# Substitutions in an antibody Fv against a Duncaniella nucleotidyltransferase domain

The binder covers a largely helical surface of a nucleotidyltransferase domain-containing protein from Duncaniella. One side of this surface comes from the helix near the amino terminus, which presents asparagines, leucines and arginines. The other comes from a later helical stretch, where aspartates lie among hydrophobic residues. All structures here are models, and the changes in binding are computed estimates that no experiment has checked.

Target sequence: MDTINVINLIIREASRLLPKGAKVILFGSRARGTAQENSDWDILILLNKEKRTVEDLDDYGFPFRQLGWDINQEINPIVSTFRDMASGKHSNPLYYNIANEGITIWG

Starting Fv: VH: QVQLQESGAEVMKPGASVKISCKATGYTFTRRFMEWVKQRPGHGLEWIGEIYPKNGRTYYNEKFKGKATFTADTSSNTAYMQLSSLTSEDSAVYYCARLTLTESYWGQGTTLTVSS VL: DIELTQSPATLSVTPGDSVSLSCRASQSVNEILHWYQQKSHESPRLLIKYATELQSGIPSRFSGSGSGTDFTLSINSVETEDFGMYFCQQIMNQLVTFGGGTKLEIK

Backbone model:
């Protein structure tokens, strides 16, 4: 499946599922432009709330993993909050990498 | 096996309301959108909208806003569509469907006849 | 909104004929276009996904082609069970859109 089609399908899923104020950021090799055909799709989903819950993983993360299964792609969603990213971007290697290479694709 | 079982045919008078049900089996009801589709003779298929049963989030085709209302009962794995202020233009077969990018599952259709 | 225009509205053929059905989109849907068959008194059935991929269990006489805005469903050597309605569908944005349909009928 073409790269543009996968991104558009992620954006569509975000539009259907994510609450107002959320954001989706593409990161990893797909964001760096170093991806190969079988590379994963790494996405960060940022919620506008104080604290992420286990239900947020099921409501807002799992549907993107399920999208990946449906289209035979490996989509790896990470669910977090704007607050957690802001507080951890200098000490958390994940957030540091996203700050340097992430591409906002929705929100 | 994914199965979508709709409620039976309805005959209604103009101005009334009707509620069509769709019972889902064979998959995790809360984790997939349920789609609703209208089919009138000679008019093809019209997408009405969808509901995400876990949190009740809905998205309606603008053409059907104010006409259709979706709900879902996660304890009975049943989705509902209510049609209000019925007119003869609402006479159609109504499908519930689970339309993924790679698969489609359809109810058997509910025939609605609105006549004076 | 994306509109799908199918042509012809009706196609009258004899079994054994080969036919092509057209679907045109008002704007690009890339390859995210599906084809459905609906026989009389039945629910629609998925035939082709992503413009070209034959759904499991569908006979190889069916094929799809196209991308962007112009799409074709082809039936090589029509059989008597093929008569019915054919619809194209796009799901590129939040709105799901079906074409108006082509009726394939016996001459």
């Amino acid at each position: 499946m073409d790269t543009i089609n996968v991104i558009n399908l992620i954006i569509r899923e975000a539009s259907r599922l994510l609450p107002k104020g959320a954001k989706v950021i593409l990161f990893g090799s797909r964001a760096r432009g170093t991806a190969q055909e079988n590379s994963d799709w790494d996405i960060l989903i940022l919620l506008n709330k104080e604290k992420r819950t286990v239900e947020d993983l099921d409501d807002y993360g799992f549907p993107f993993r399920q999208l990946g299964w449906d289209i035979n792609q490996e989509i790896n969603p990470i669910v977090s909050t704007f607050r957690d990213m802001a507080s951890g971007k200098h000490s958390n290697p994940l957030y540091y990498n996203i700050a340097n290479e992430g591409i906002t694709i929705w929100g | 096996q994914v199965q979508l079982q709709e409620s039976g045919a309805e005959v209604m008078k103009p101005g009334a309301s009707v509620k069509i049900s769709c019972k889902a089996t064979g998959y995790t009801f809360t984790r997939r959108f349920m789609e609703w589709v209208k089919q009138r003779p000679g008019h093809g298929l019209e997408w009405i909208g969808e509901i995400y049963p876990k949190n009740g989030r809905t998205y309606y085709n603008e053409k059907f806003k104010g006409k259709a209302t979706f709900t879902a009962d996660t304890s009975s794995n049943t989705a509902y569509m209510q049609l209000s202020s019925l007119t003869s233009e609402d006479s159609a077969v109504y499908y519930c469907a689970r339309l993924t990018l790679t698969e489609s599952y359809w109810g058997q259709g509910t025939t609605l006849t609105v006549s004076s | 909104d994306i509109e799908l225009t199918q042509s012809p509205a009706t196609l009258s053929v004899t079994p054994g004929d080969s036919v092509s059905l057209s679907c045109r989109a008002s704007q690009s849907v890339n390859e995210i276009l599906h084809w459905y068959q609906q026989k009389s008194h039945e629910s629609p059935r998925l035939l082709i996904k992503y413009a070209t991929e034959l759904q499991s269990g569908i006979p190889s006489r069916f094929s799809g082609s196209g991308s962007g805005t112009d799409f074709t469903l082809s039936i090589n050597s029509v059989e008597t069970e093929d008569f019915g309605m054919y619809f194209c569908q796009q799901i590129m944005n939040q709105l799901v859109t079906f074409g108006g349909g082509t009726k394939l009928e016996i001459k």

Binder residues are labeled heavy or light and numbered sequentially along each chain. Each variant is compared with the parent sequence, meaning the best design up to that point.

## Heavy Tyr52Arg and light Glu31Ser

With heavy Tyr52Arg and light Glu31Ser together, predicted binding is stronger. In CDR-H2, the tyrosine rests against target Leu17. Arginine keeps that contact and adds a hydrogen bond to the backbone of target Asp59, plausibly because it combines a long nonpolar stem with a positive tip suited to acidic surroundings. In CDR-L1, serine uses its backbone to hydrogen-bond to target Asn5, which is also the glutamate's partner.

Nearby, light Tyr50 gains contact with target Leu9, while heavy Arg57 trades packing on target Leu17 for a hydrogen bond to the Ser15 backbone. Neither substitution can be credited alone, and both enter the parent sequence.

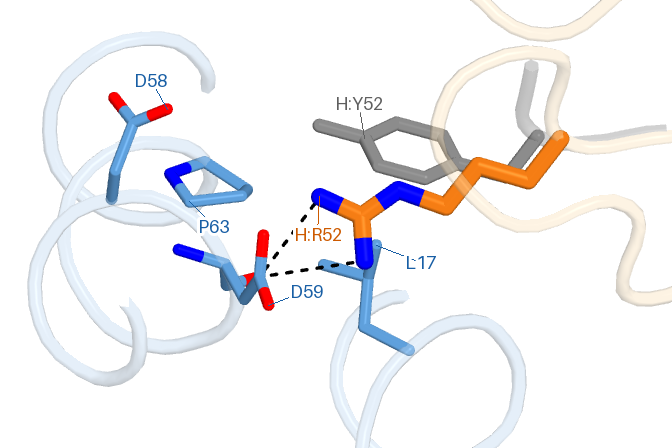
Heavy Tyr52Arg is shown with the old side chain in gray, the new one in orange, and target Leu17, Asp58, Asp59 and Pro63 in blue. Only one of the repeated predictions is pictured each time, with dashes for its possible hydrogen bonds; the text goes by what most predictions agree on, which may be fewer bonds.

## Light Ile91Thr

Predicted affinity rises with light Ile91Thr. This CDR-L3 position hydrogen-bonds to target Arg12 through its backbone both before and after the substitution. Threonine is smaller and more polar than isoleucine, but the unchanged contact does not explain the gain. The substitution is carried forward.

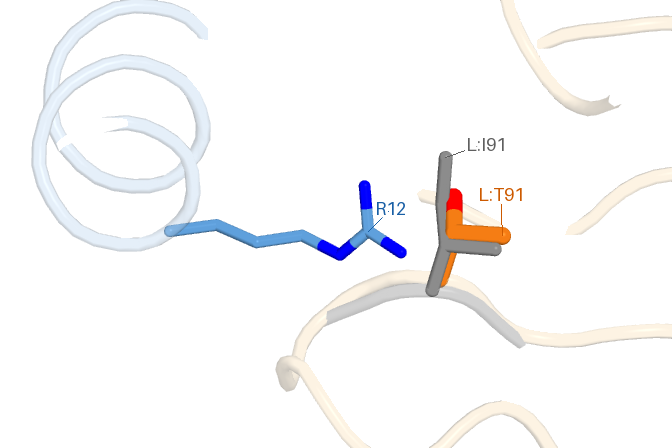
Light Ile91Thr is shown beside target Arg12.

## Light Tyr50Gly

Light Tyr50Gly makes predicted binding much weaker. In the parent sequence, this CDR-L2 tyrosine lies against target Met1, Leu9 and Ile71, whereas glycine makes no persistent contact. Removing the ring probably leaves this hydrophobic patch uncovered, and glycine may also loosen the loop. Tyrosine stays.

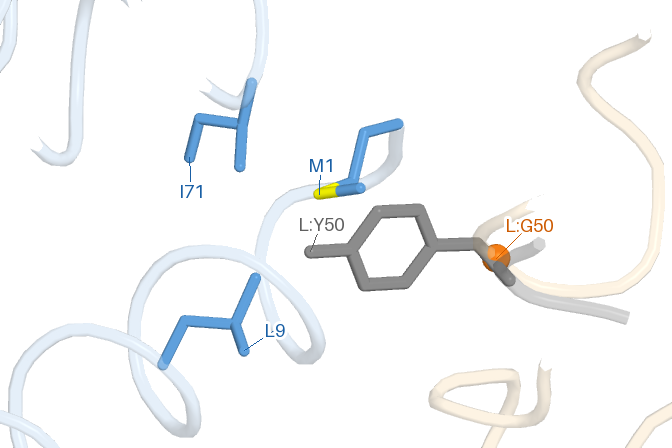
Light Tyr50Gly is shown with target Met1, Leu9 and Ile71.

## Heavy Leu101Pro and Thr102Ser, light Ile32Leu and Ile91-derived Thr91Val

The variant combining heavy Leu101Pro and Thr102Ser with light Ile32Leu and Thr91Val has stronger predicted binding. In CDR-H3, the parent's leucine and threonine both touch target Asp70. Proline and serine preserve those contacts, and proline also reaches target Ile71. In CDR-L1, leucine extends the isoleucine's packing on target Leu9 to include Asn5. Light Val91 retains the backbone hydrogen bond to target Arg12.

Heavy Arg57 also regains its packing on target Leu17 and bonds to the Arg16 backbone. A closer fit at both ends of the hydrophobic patch is a reasonable explanation, although the individual contributions cannot be separated. All four substitutions join the parent sequence.

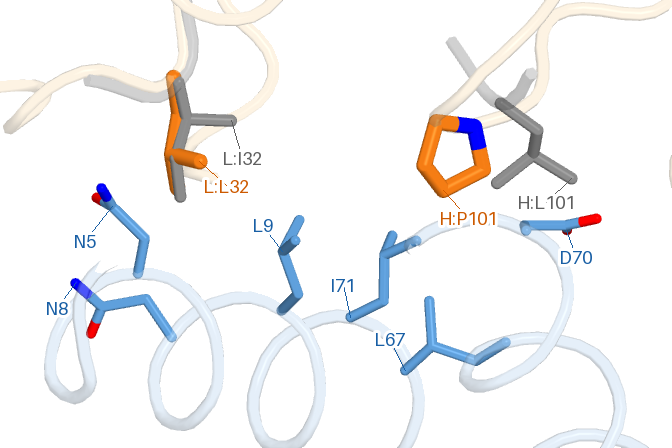
Light Ile32Leu and heavy Leu101Pro are shown with target Asn5, Asn8, Leu9, Leu67, Asp70 and Ile71.

## Heavy Lys54Thr and light Leu32Arg

Predicted affinity falls sharply when heavy Lys54Thr accompanies light Leu32Arg. The variant cannot be placed reliably on the target, so its contacts are unknown. In the parent sequence, the CDR-H2 lysine forms salt bridges with target Asp58 and Asp59, which threonine cannot do. Light Leu32 sits against target Asn5 and Leu9, where arginine would bring a charge to a partly nonpolar surface near target Arg12. Either change could be responsible, and neither is kept.

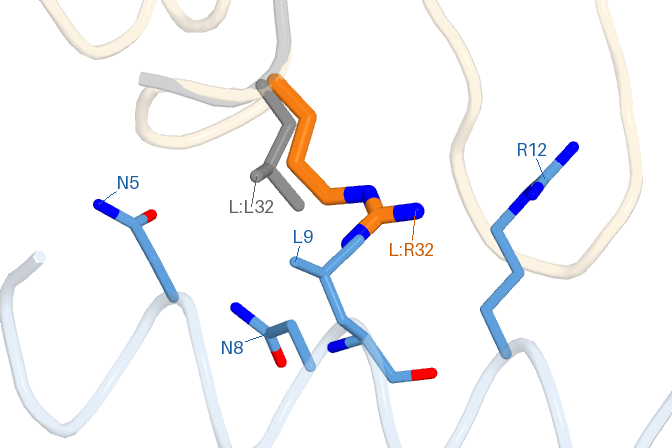
Light Leu32Arg is shown with the variant laid onto the parent's pose, near target Asn5, Asn8, Leu9 and Arg12.

## Heavy Ser102Arg

Heavy Ser102Arg leaves predicted binding about the same. Like serine, arginine touches target Asp70, and it adds a hydrogen bond to the backbone of target Trp69. It forms no salt bridge with the aspartate, however. The cost of ordering and desolvating a long side chain may offset the new bond. The parent sequence retains serine.

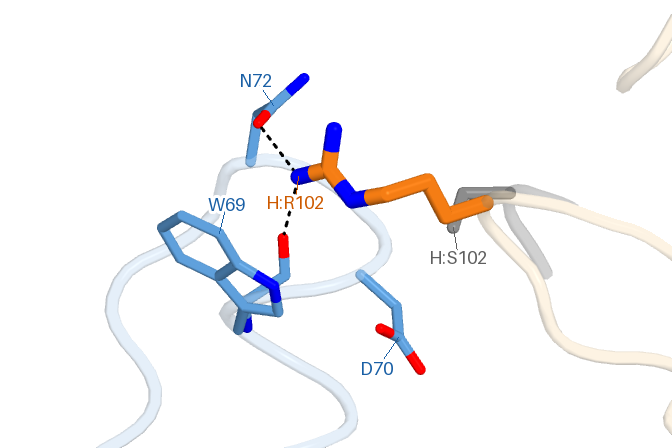
Heavy Ser102Arg is shown with target Trp69, Asp70 and Asn72.

## Heavy Lys54Ser

Predicted binding is weaker with heavy Lys54Ser. Lysine packs against target Asp58 and pairs its charge with both Asp58 and Asp59, while the short, neutral serine only grazes Asp59. Heavy Arg57 also loses its bond to the target Arg16 backbone. This single substitution suggests that position 54 needs reach and positive charge, which the earlier threonine also lacks. Lysine is retained.

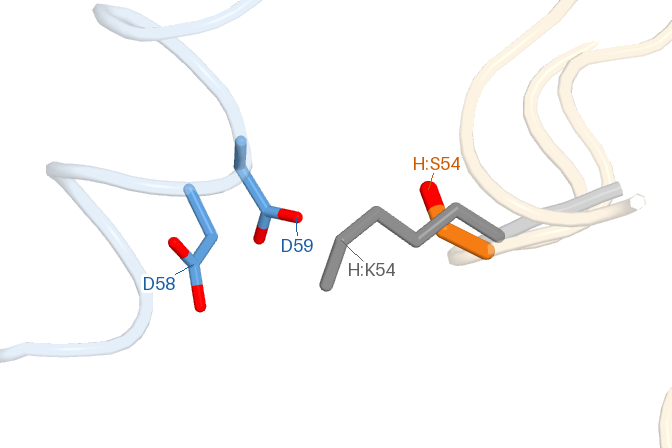
Heavy Lys54Ser is shown beside target Asp58 and Asp59.

## Heavy Arg52Glu

Heavy Arg52Glu produces a large fall in predicted affinity. The parent's arginine lies against target Leu17 and Asp59 and bonds to the Asp59 backbone, but the glutamate variant has no dependable bound model. Repulsion is the likely cause, since the substitution brings a negative charge toward target Asp58 and Asp59. Glutamate also cannot ordinarily donate the hydrogen bond. Arginine remains.

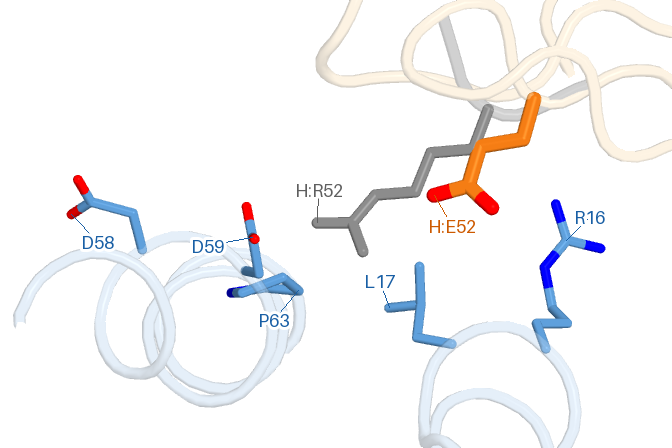
Heavy Arg52Glu is shown with target Arg16, Leu17, Asp58, Asp59 and Pro63.

## Heavy Arg31Thr and Phe33Trp

With heavy Arg31Thr and Phe33Trp, both in CDR-H1, predicted binding is much weaker. Arginine forms a salt bridge with target Asp58 and leans on Phe62, and threonine exchanges these contacts for a hydrogen bond to Gln66. Tryptophan covers target Arg16 and Leu17, as phenylalanine does.

CDR-H2 contacts shift as well. Heavy Arg52 gives up its packing and backbone bond at target Asp59 for a salt bridge, and heavy Tyr59 touches target Arg16 and replaces heavy Arg57 at the Ser15 backbone. The lost Asp58 salt bridge or the bulkier ring could each account for the decline. The parent sequence is unchanged.

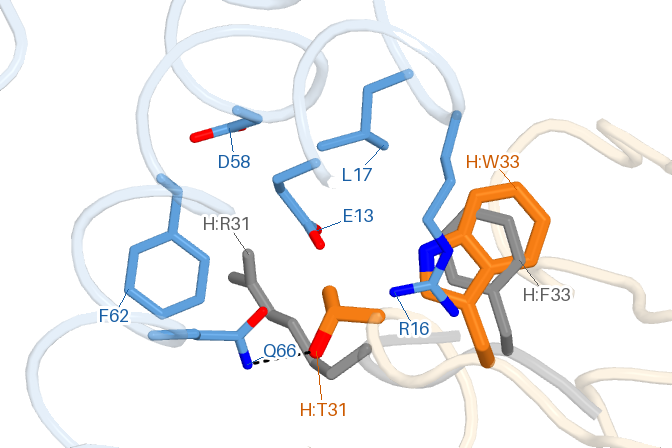
Heavy Phe33Trp and Arg31Thr are shown with target Glu13, Arg16, Leu17, Asp58, Phe62 and Gln66.

## Light Leu32Val

Predicted affinity falls steeply with light Leu32Val. Valine still touches target Asn5 and Leu9, but light Tyr50 loses contact with target Leu9, and heavy Arg57 no longer packs on target Leu17. The shorter side chain may fill the space less well and alter how the Fv sits. Even a chemically conservative substitution can therefore be costly while preserving its own contacts. Leucine stays.

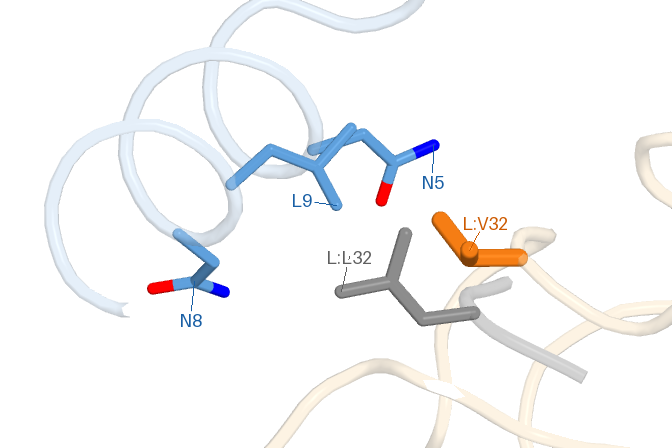
Light Leu32Val is shown with target Asn5, Asn8 and Leu9.

## Heavy Arg31Trp, Arg52Lys and Ser102Thr, light Val91Thr

Combining heavy Arg31Trp, Arg52Lys and Ser102Thr with light Val91Thr weakens predicted binding. Heavy Trp31 lies against target Asp58 and Phe62 but cannot form the arginine's salt bridge. Heavy Lys52 preserves the charge, yet only brushes target Leu17 and Pro63 and lacks the bond to Asp59. Heavy Thr102 has scant contact with target Asp70, and light Thr91 packs against target Arg12 without the backbone hydrogen bond.

Heavy Arg57 and light Ser31 also lose their bonds to target Ser15 and Asn5, respectively. Some new packing appears elsewhere, but it seems not to compensate for the lost polar contacts. No single substitution can be blamed, and none is kept.

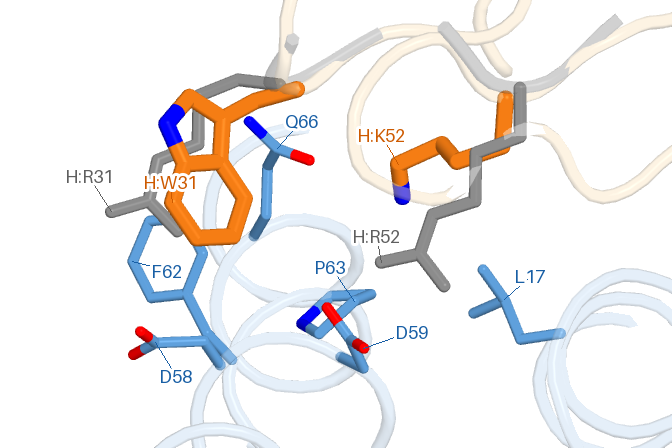
Heavy Arg31Trp and Arg52Lys are shown with target Leu17, Asp58, Asp59, Phe62, Pro63 and Gln66.

## Heavy Pro101His

Predicted affinity is essentially unchanged by heavy Pro101His. Proline packs on target Asp70 and Ile71, whereas histidine packs on Leu67 and Asp70 and hydrogen-bonds to Glu13 and Asp70. Heavy Thr100 gains a bond to target Arg16. Against this, heavy Glu35 loses its salt bridge to that arginine, heavy Ser102 leaves target Asp70, and heavy Glu103 comes near the like charge of Asp70. The gains and losses appear to cancel, and the parent sequence keeps proline.

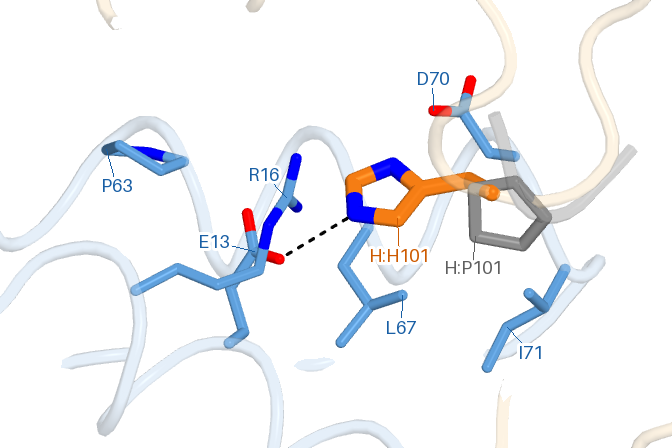
Heavy Pro101His is shown with target Glu13, Arg16, Pro63, Leu67, Asp70 and Ile71.

## Heavy Arg31Lys and Phe33His

Heavy Arg31Lys with Phe33His gives weaker predicted binding. Lysine retains the packing on target Phe62 but misses the salt bridge to Asp58, suggesting that charge alone does not reproduce arginine's geometry. Histidine still meets target Arg16 and Leu17, though with a smaller, more polar ring than phenylalanine. Heavy Arg57 loses its bond to the target Arg16 backbone. Either substitution may contribute, and both are discarded.

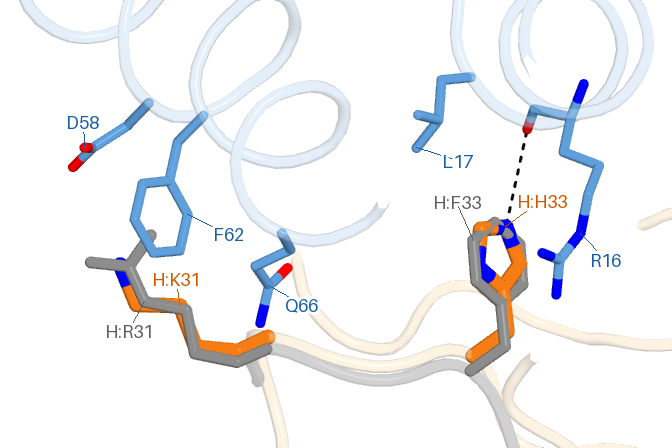
Heavy Phe33His and Arg31Lys are shown with target Arg16, Leu17, Asp58, Phe62 and Gln66.

## Heavy Arg31Asn and Phe33Val, light Ser31Asn and Tyr50His

Predicted binding is far weaker for heavy Arg31Asn and Phe33Val together with light Ser31Asn and Tyr50His. No trustworthy binding orientation emerges, so only the parent's contacts offer clues. The heavy substitutions remove the charge that pairs with target Asp58 and the ring that covers Arg16 and Leu17. The light substitutions alter the residue bonded to target Asn5 and shrink the ring over Met1 and Leu9. Several anchors may be disturbed at once, and the parent sequence stands.

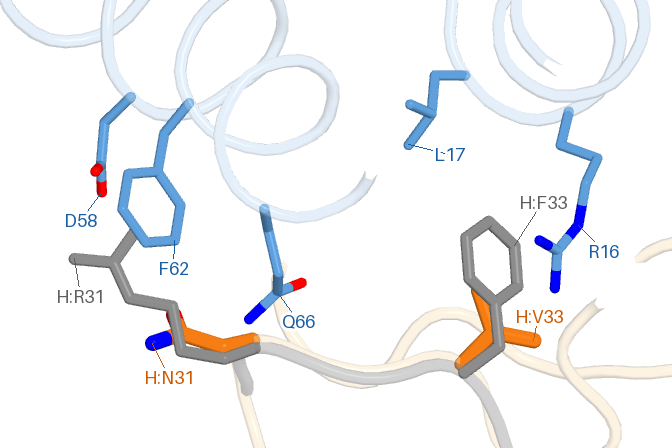
Heavy Arg31Asn and Phe33Val are shown with the variant laid onto the parent's pose, near target Arg16, Leu17, Asp58, Phe62 and Gln66.

## Light Gln94Ile

Light Gln94Ile makes little difference to predicted affinity. In CDR-L3, glutamine rests on target Arg16. Isoleucine keeps that contact, adds packing on Ser15 and bonds through its backbone to Arg12. Heavy Arg31 and Thr100 gain hydrogen bonds to target Gln66 and Arg16, respectively, and heavy Pro101 shifts from target Ile71 to Leu67. However, heavy Glu35 and Arg57 lose their polar contacts with target Arg16, so the exchange appears even. Glutamine is retained.

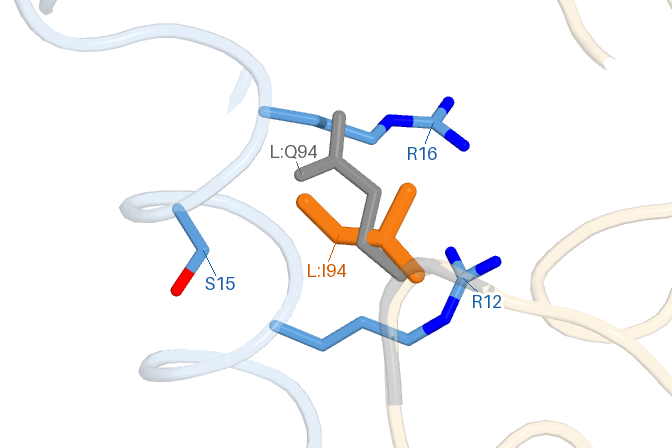
Light Gln94Ile is shown with target Arg12, Ser15 and Arg16.

## The resulting design

The best design carries heavy Tyr52Arg, Leu101Pro and Thr102Ser, and light Glu31Ser, Ile32Leu and Ile91Val. Its predicted binding is much stronger than that of the starting Fv, and its interface is modeled with confidence.

Final Fv: VH: QVQLQESGAEVMKPGASVKISCKATGYTFTRRFMEWVKQRPGHGLEWIGEIRPKNGRTYYNEKFKGKATFTADTSSNTAYMQLSSLTSEDSAVYYCARLTPSESYWGQGTTLTVSS VL: DIELTQSPATLSVTPGDSVSLSCRASQSVNSLLHWYQQKSHESPRLLIKYATELQSGIPSRFSGSGSGTDFTLSINSVETEDFGMYFCQQVMNQLVTFGGGTKLEIK

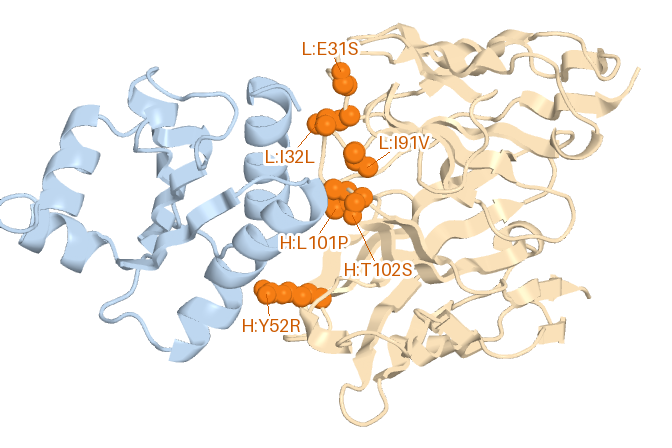
The whole final complex is shown with the target in pale blue, the binder in pale orange, and side chains that differ from the start as orange spheres.

## What this target wants from a binder

The predictions favor long, positive side chains facing target Asp58 and Asp59, supplied by heavy Arg31, Arg52 and Lys54. A short neutral residue at 54 or an acid at 52 is best avoided. Arginine also seems preferable to lysine at 31 and 52, although those comparisons include other substitutions.

Around target Leu9, the predictions favor close hydrophobic packing, with leucine at light 32 and tyrosine at light 50. Shortening either side chain carries a large predicted penalty. Heavy Phe33 covers target Arg16 and Leu17, and every variant replacing it fares worse, though always alongside a change at heavy 31.

The modeled interface also includes salt bridges from heavy Glu35 and Glu50 to target Arg16 and from heavy Arg32 to target Asp70, while heavy Arg57 bonds to the target backbone from Ser15 to Leu18. These residues are untested by substitution. Light 91 meets target Arg12 through its backbone, and the smaller threonine and valine both appear in improved designs. Heavy 101, heavy 102 and light 94 tolerate quite different side chains, but extra contacts there bring no clear predicted gain.